# Editing a minibinder against ribosome-binding factor A

The target is ribosome-binding factor A from Candidatus Limadaptatus, one of a family of bacterial proteins that help the small ribosomal subunit mature.

Target sequence: MKIKFERINSELRKQISLVIGSEMKDPRVSERIVGVTKVSVTPDLRFAKVYLSVFGEDREEIFSVIKSSAGFIRARLRERVDMRLVPELHFVLDNTEQRAAGIEKILAGLDIPKEDDGSDDGE

Starting binder, 66 residues with three helices: SLYGPYEVLRLTLIYISIMEGEDFVKRNLPRILREYQEVRRRRGGPMSIREIKEESQRIIRRIEAQ

Structure prediction before any mutation:
């Protein structure tokens, strides 16, 4: 729980993010911005609660796809981390609105002009 | 879909905030903006979401390698 668990949680967060972002082939996942915001591993290292942030529409569908792929993600995680036992992954959906709100304020402060670009590609 | 310069910057900042946290973005904002300008110079045109994610990951790696 002290420094050792903080390092484990941080490493798992990074590696799970990479698996989801780089190794899942489902277009519903690969074409979206999905991040792991927090990982909380149990003291016996058997379970890890994984907080996901999904940006954009259809968050529940994309979350469901990731949740159903927990076994695949865990298997890929085994190859990426130096752990004898890789915890079972339990996903929860985090609050993406809070993470995006600060960025809109930063953008407003930069006073960057909008141009005719691809921003209206709702086809 | 393809995104123009403003949306590329917006999505870059959102991606980095989701991956590393808003405090990371605030602390590193000048560096992120410089890296973003390099991406624009190198690519020149609109970018897909996959390209934005790839370049954003590269920016994170560069900042963290320091």
């Amino acid at each position: 729980m002290k420094i050792k668990f903080e390092r484990i949680n941080s490493e798992l967060r990074k590696q799970i993010s990479l698996v989801i972002g780089s190794e899942m082939k489902d277009p519903r996942v690969s074409e979206r911005i999905v991040g792991v915001t927090k990982v909380s591993v149990t003291p016996d290292l058997r379970f890890a609660k994984v907080y996901l942030s999904v940006f954009g529409e259809d968050r529940e569908e994309i979350f469901s796809v990731i949740k159903s792929s927990a076994g695949f993600i865990r298997a890929r995680l085994r190859e990426r981390v130096d752990m004898r036992l890789v915890p079972e992954l339990h996903f929860v959906l985090d609050n993406t609105e809070q993470r995006a709100a600060g960025i809109e304020k930063i953008l407003a402060g930069l006073d960057i002009p909008k141009e005719d670009d691809g921003s209206d590609d709702g086809e | 879909s393809l995104y123009g310069p403003y949306e590329v910057l917006r999505l870059t900042l959102i991606y980095i905030s989701i991956m590393e946290g808003e405090d990371f973005v605030k602390r590193n904002l000048p560096r992120i903006l410089r890296e973003y300008q390099e991406v624009r110079r190198r690519r020149g045109g609109p970018m897909s979401i996959r390209e934005i994610k790839e370049e954003s990951q590269r920016i994170i790696r560069r900042i963290e390698a320091q």

The site combines a nonpolar patch around target Ile33, Gly35 and Phe55 with a target helix bearing Ile103, Ile106, Leu107 and Leu110. Charged target residues, including Arg13, Glu31 and Glu104, offer polar partners.

All structures and binding outcomes here come from computation, not experiment. Each step edits the best design so far, called the template, and edits carry forward only when predicted binding improves.

## Step 1: Ser17→Thr and Glu64→Ala

Binder Ser17, in helix 1, rests against target Ile103, while Glu64, in helix 3, has no steady partner. Predicted binding is reduced.

Thr17 only grazes Ile103, and Ala64 makes no lasting contact. Threonine's extra methyl group may fit poorly where the two helices meet.

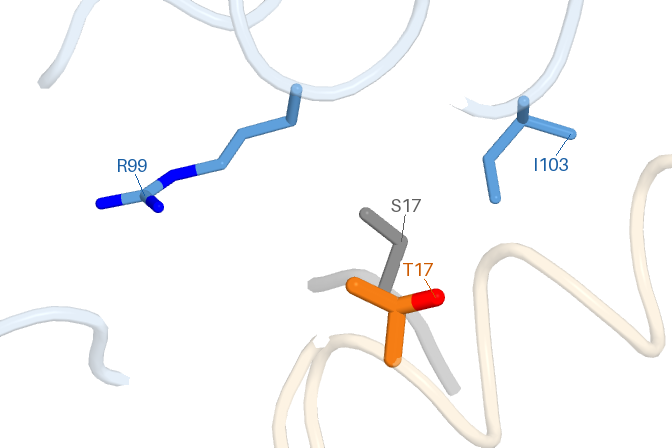
Ser17→Thr with target Arg99 and Ile103, showing the old side chain in gray, the new one in orange and target residues in blue. Throughout, dashed lines are the polar contacts of just the one model drawn; the text counts only contacts that most of the models share.

## Step 2: Leu33→Thr and Arg50→Phe

In binder helix 2, Leu33 touches target Leu110; in helix 3, Arg50 forms a salt bridge with target Glu31. The edits leave predicted binding essentially unchanged, and the template stays.

Thr33 lets go of Leu110, while Phe50 lies against target Ser30 and Glu31. The new packing may offset the lost contacts, or those contacts may contribute little.

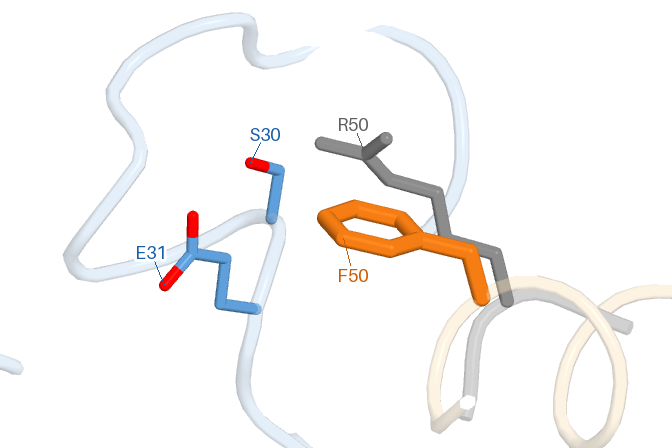
Arg50→Phe with target Ser30 and Glu31.

## Step 3: Leu11→Val and Ile18→Gln

Both edits fall in binder helix 1, where Leu11 brushes target Ile33 and Phe55, and Ile18 sits against target Gly35 and Phe55. The result is a predicted loss.

Val11 settles onto Ile33, but Gln18 keeps only Gly35, and binder Lys53 stops packing against target Arg32. A polar amide probably covers the Phe55 ring less well than isoleucine does.

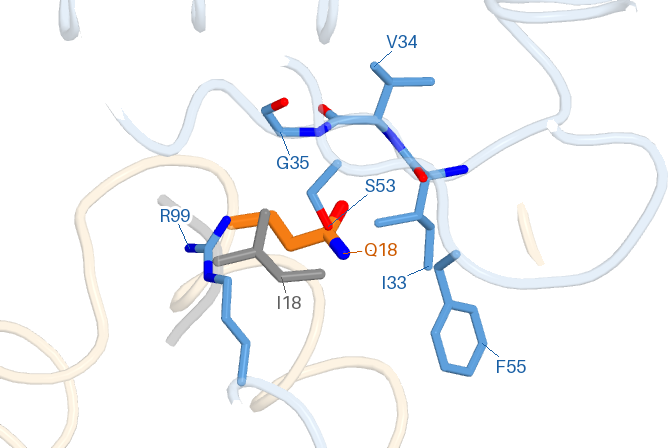
Ile18→Gln with target Ile33, Gly35 and Phe55.

## Step 4: Gly4→Asn and Ile14→Leu

Gly4, in the binder's opening loop, has no steady contact, whereas Ile14 in helix 1 spans target Phe55 and Ile103. Together, the edits reduce predicted binding.

Leu14 keeps both partners and adds target Arg99, while Asn4 finds none. Binder Lys53 again loses its packing with target Arg32, but the contacts offer no clear explanation.

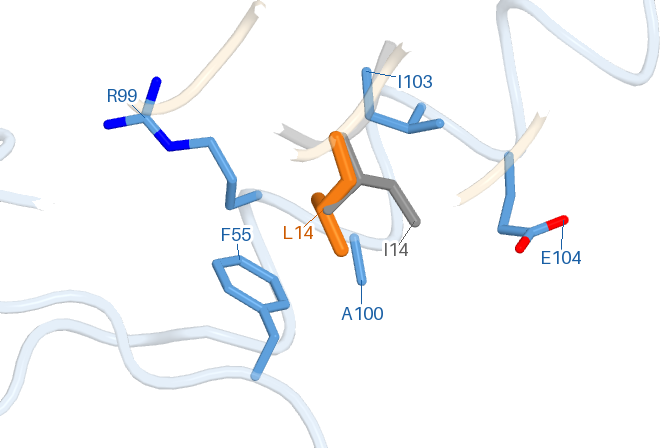
Ile14→Leu among target Phe55, Arg99 and Ile103.

## Step 5: Gly4→Arg and Arg31→Leu

Neither binder Gly4 nor Arg31, in helix 2, steadily touches the target. Predicted binding is improved, and this design becomes the template.

Arg4 lightly touches target Asp120, Leu31 has no partner, and binder Arg50 gains a hydrogen bond to target Ser30. A positive charge may suit the target's acidic tail, though neither edit can be credited alone.

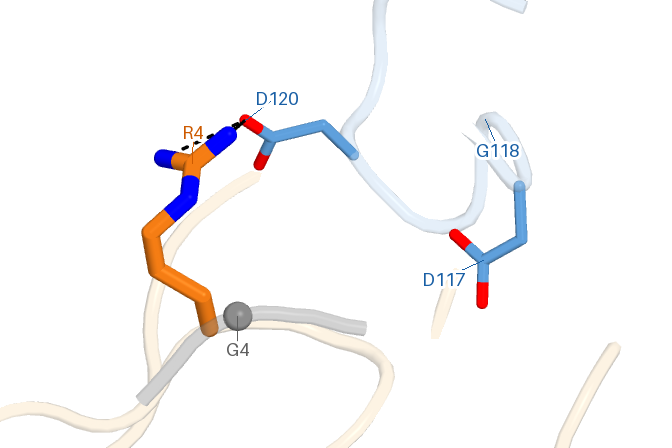
Gly4→Arg with target Asp117, Gly118 and Asp120.

## Step 6: Arg4→His and Leu9→Val

Binder Arg4 grazes target Asp120, and Leu9, in helix 1, presses against target Leu107. A large predicted loss follows.

His4 has no steady contact, Val9 meets target Ile112 instead of Leu107, and binder Tyr6 also loses Leu107. Valine may be too short to maintain this nonpolar cluster, and removing the charge could add to the cost.

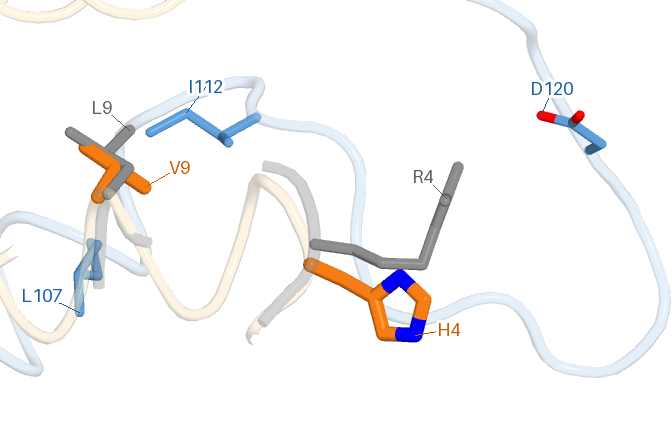
Arg4→His and Leu9→Val with target Leu107, Ile112 and Asp120.

## Step 7: Ser1→Tyr and Arg50→Ala

Binder Ser1 has no lasting contact, while Arg50 hydrogen-bonds to target Ser30 and pairs with target Glu31. Predicted binding is reduced.

Neither new residue engages the target. Alanine probably leaves this target loop uncovered, whereas phenylalanine in step 2 supplies packing in place of the salt bridge.

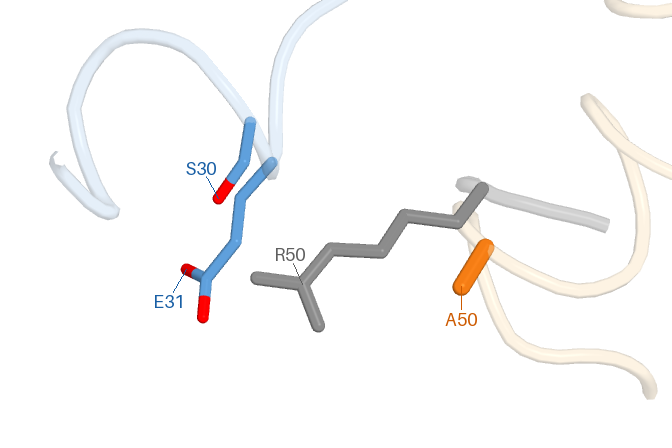
Arg50→Ala with target Ser30 and Glu31.

## Step 8: Tyr6→Ile and Leu9→Tyr

Early in binder helix 1, Tyr6 lies against target Leu107, Ile112 and Lys114, and Leu9 shares Leu107. Predicted binding is sharply reduced.

Ile6 loses those partners, and Tyr9 moves to target Leu110. Binder Leu33 loses that same leucine, and binder Arg50 loses its polar bonds. The bulky ring at position 9 may displace its neighbours, while isoleucine lacks tyrosine's reach at position 6.

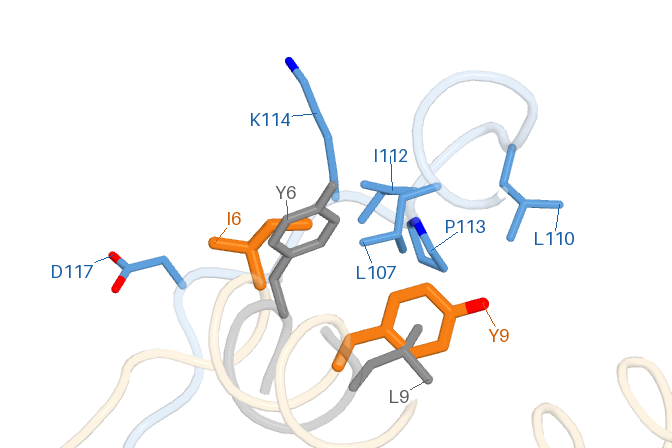
Tyr6→Ile and Leu9→Tyr with target Leu107, Leu110, Ile112 and Lys114.

## Step 9: Tyr6→Arg and Leu9→Phe

The same binder pair, gathered around target Leu107, now receives a charged side chain and an aromatic one. The predicted loss is large.

Phe9 reaches target Leu107, Leu110 and Ile112, but Arg6 only skims target Ile112 and Glu115. Wider contact at position 9 apparently cannot replace the tyrosine's packing, and phenylalanine may itself be too bulky.

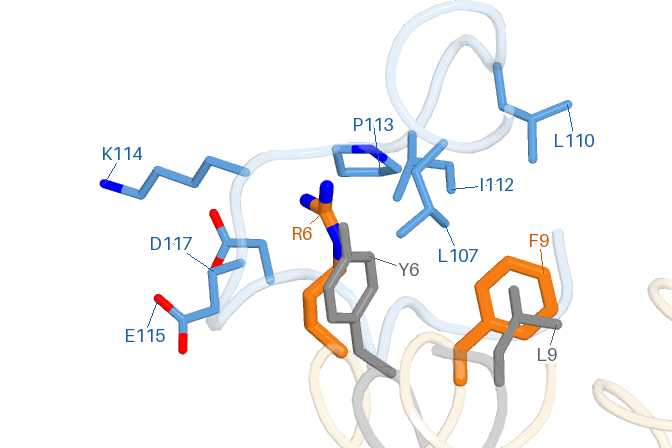
Tyr6→Arg and Leu9→Phe with target Leu107, Leu110, Ile112 and Glu115.

## Step 10: Tyr15→Asn and Gly44→Lys

Tyr15, in binder helix 1, touches target Ile33; Gly44, in a binder loop, has no partner. Predicted binding is about the same, so neither edit is kept.

Asn15 still meets Ile33, suggesting that the ring is dispensable, and Lys44 stays unengaged. Binder Glu20 and Glu64 gain salt bridges to target Arg13 and Lys14, respectively, perhaps balancing contacts lost by binder Met19 and Arg50.

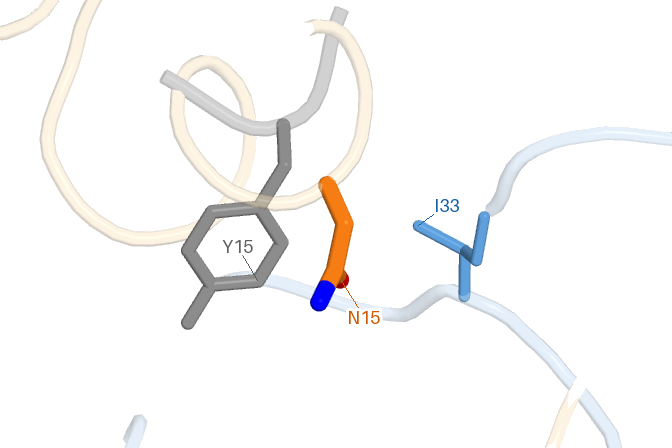
Tyr15→Asn beside target Ile33.

## Step 11: Arg40→Ile and Gly44→Lys

Binder Arg40, in helix 2, and Gly44 both lack steady target contacts. Predicted binding is effectively unchanged.

The replacements find no partners either, so these positions probably matter little to the interface. Binder Met19 loses target Gly35, and binder Arg50 its bond to target Ser30, without evident cost.

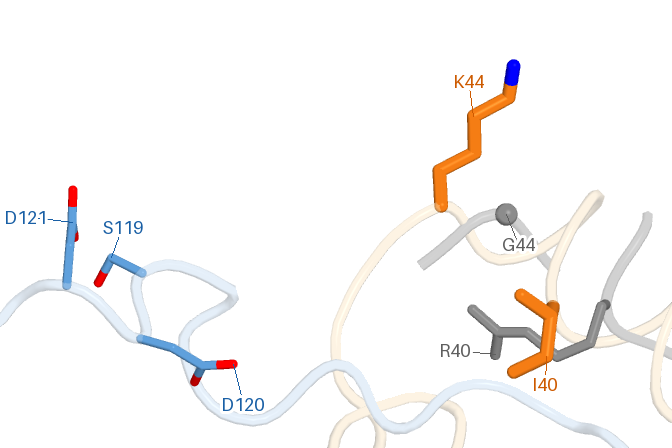
Arg40→Ile and Gly44→Lys with target Ser119, Asp120 and Asp121.

## Step 12: Arg4→Lys and Leu13→Pro

Binder Arg4 brushes target Asp120, and Leu13, midway along helix 1, rests on target Ile103. Predicted binding is greatly reduced.

The binder can no longer be placed reliably, so its contacts cannot be read. Proline is the likelier cause: it cannot donate the backbone hydrogen bond a helix needs, whereas lysine preserves arginine's charge.

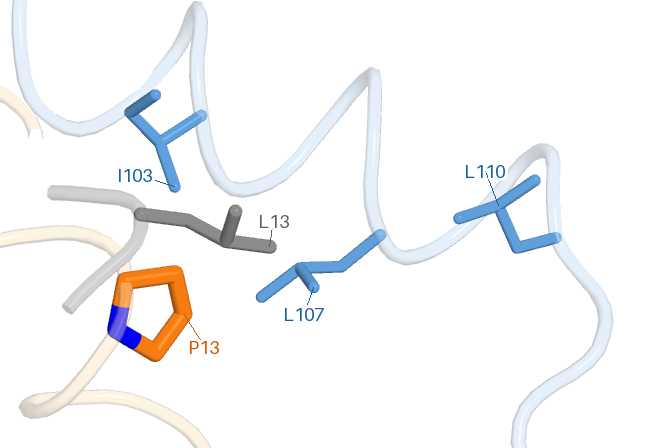
Leu13→Pro with target Ile103, Leu107 and Leu110.

## Step 13: Tyr6→Phe and Leu33→Gln

Binder Tyr6 contacts target Leu107, Ile112 and Lys114, while binder Leu33 meets target Leu110. These edits bring a predicted loss.

Gln33 retains Leu110, but Phe6 only grazes target Ile112 and Glu115. Elsewhere, binder Ile18 gains target Ser53 and binder Val25 loses target Ile103. Tyrosine's hydroxyl may help seat its ring, although the accompanying edit leaves this uncertain.

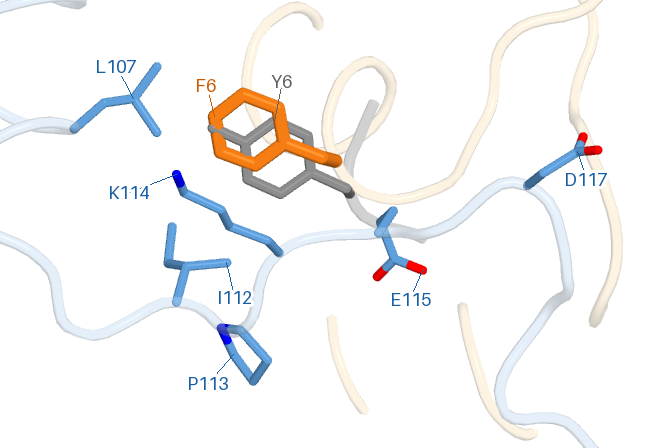
Tyr6→Phe with target Leu107, Ile112, Lys114 and Glu115.

## Step 14: Leu13→Ile and Tyr15→Lys

Binder Leu13 and Tyr15 touch different parts of the site, target Ile103 and Ile33 respectively. The outcome is a large predicted loss.

No dependable bound arrangement emerges. Isoleucine branches close to the backbone and may fit this helix poorly, or lysine may bring an unwelcome charge to the nonpolar patch that tolerates neutral asparagine.

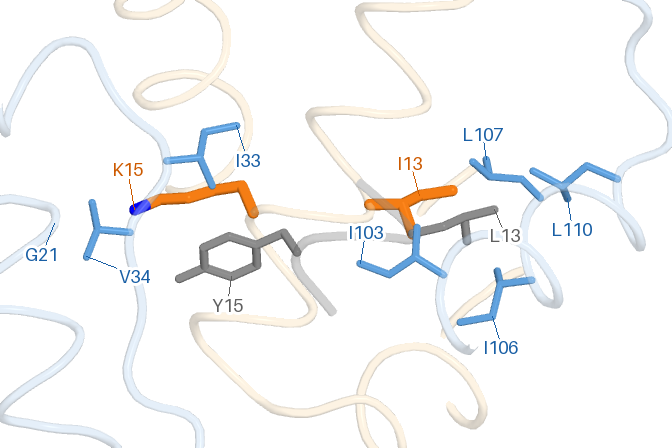
Leu13→Ile and Tyr15→Lys with target Ile33, Ile103 and Leu107.

## Step 15: Ser17→Ala and Met19→Gln

Near the end of binder helix 1, Ser17 touches target Ile103 and Met19 lies over target Gly35. Predicted binding is improved, and both edits enter the template.

Ala17 fits against target Ala100 and Ile103. Gln19 hydrogen-bonds to target Ser17 and the backbone of target Val34, while its own backbone bonds to target Arg13 and Arg99. Binder Ile18 adds contacts with target Ile33, Arg99 and Ala100.

Small, helix-favoring alanine may allow a closer approach than threonine, while glutamine satisfies nearby polar groups. Their contributions cannot be separated.

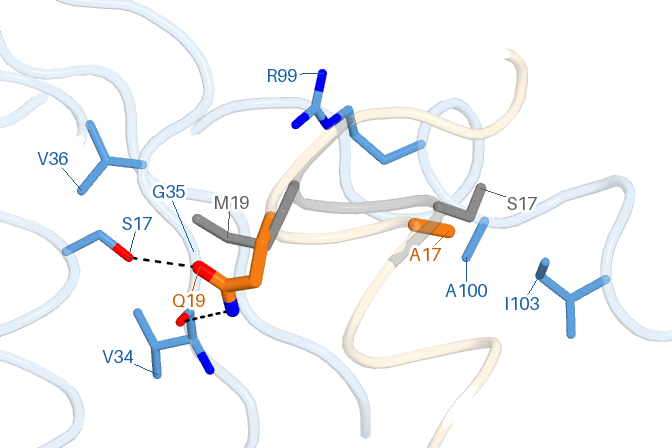
Met19→Gln and Ser17→Ala with target Ser17, Val34, Arg99, Ala100 and Ile103.

## Step 16: Glu20→Lys and Leu33→Ile

Glu20, in binder helix 1, forms a salt bridge with target Arg13, and binder Leu33 leans on target Leu110. Predicted binding is reduced.

Lys20 only brushes target Arg99, and binder Ile33 scarcely reaches Leu110. Binder Gln19 loses its bonds to target Ser17 and Arg99, and binder Tyr6 loses target Ile112. Reversing a charge near target arginines plausibly unsettles this polar network.

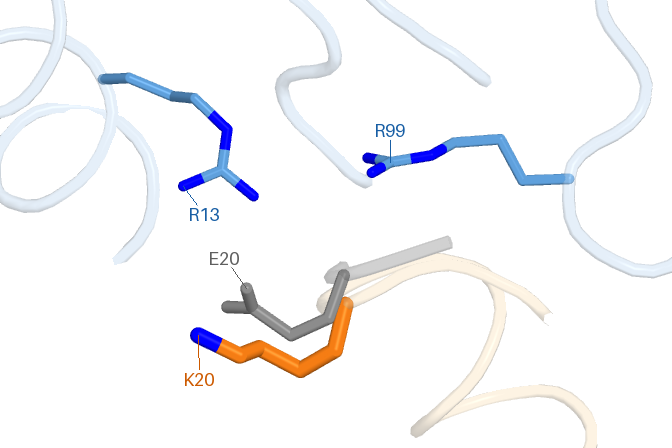
Glu20→Lys with target Arg13 and Arg99.

## Step 17: Arg10→Asn and Leu29→Glu

Arg10, in binder helix 1, forms a salt bridge with target Glu104 and lies along target Leu107. Leu29, in helix 2, covers target Ile106. Predicted binding is strongly reduced.

The binder shifts position: Asn10 just reaches Leu107, Glu29 moves to target Leu110, and binder Tyr6 loses target Leu107 and Ile112. New contacts elsewhere apparently cannot make up for breaking a charge pair and placing an acid against a nonpolar surface.

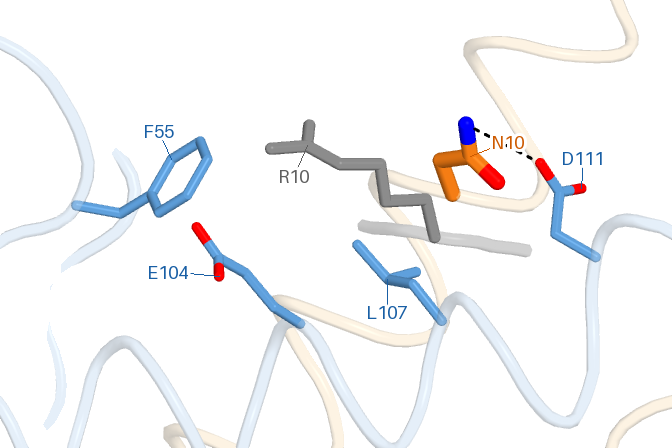
Arg10→Asn with target Glu104 and Leu107.

## Step 18: Glu22→Asp and Gln57→Trp

Glu22, in binder helix 2, hydrogen-bonds to the backbone of target Gly102, while Gln57, in helix 3, touches target Leu18. The pair yields a predicted gain and is kept.

Asp22 bonds to the backbone of target Ala100 and Gly102 and rests against target Arg99. Trp57 covers target Ser17 and Leu18, although binder Gln19 loses its bond to that serine. The shorter acid may better match the target backbone, and the broad ring may bury more surface; either could drive the gain.

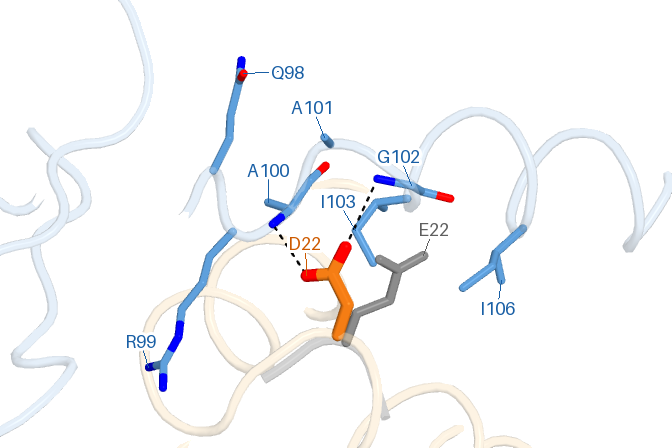
Glu22→Asp with target Arg99, Ala100 and Gly102.

## The resulting design

Step 18 gives the best design overall: SLYRPYEVLRLTLIYIAIQEGDDFVKRNLPLILREYQEVRRRRGGPMSIREIKEESWRIIRRIEAQ

It carries Gly4→Arg, Ser17→Ala, Met19→Gln, Glu22→Asp, Arg31→Leu and Gln57→Trp. Its predicted binding is greatly improved over the start, and its interface is modelled with confidence.

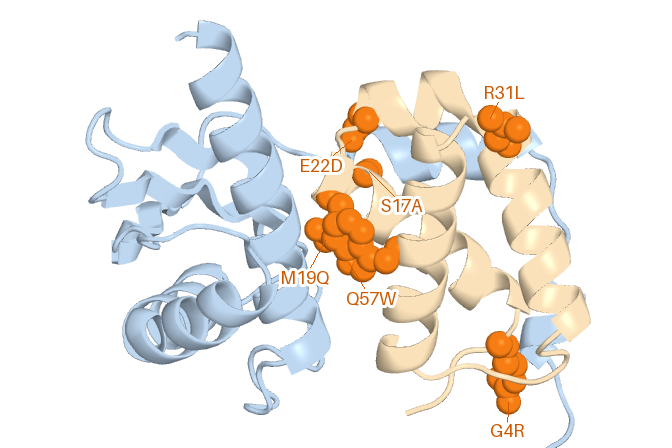
The final complex, with the target pale blue, the binder pale orange and side chains that differ from the start as orange spheres.

## What this target wants from a binder

The predictions favor an interface built on binder helix 1, although paired edits make each individual preference an inference. Tyr6, Leu9 and Leu13 cover the nonpolar stretch formed by target Ile103, Leu107 and Ile112, with binder Leu29 on target Ile106. Binder Ile14 and Ile18 cover target Ile33 and Phe55, and a small alanine suits binder position 17.

Around this core, the predictions favor complementary charges: binder Arg10 against target Glu104, binder Glu20 against target Arg13, and binder Arg4 near the acidic tail, where it ends up bonded to target Ser119. They also favor side chains that bond to the target backbone at binder positions 19 and 22, and a broad aromatic ring at 57. Binder positions 40 and 44 appear tolerant, and 15 accepts asparagine.

The predicted losses argue against replacing binder Tyr6, resizing Leu9, putting proline or isoleucine at 13, making 18 or 29 polar, trimming 50 to alanine, or breaking the charge pairs at 10 and 20. Even conservative swaps in the core accompany losses, so side-chain shape appears to matter alongside nonpolar character.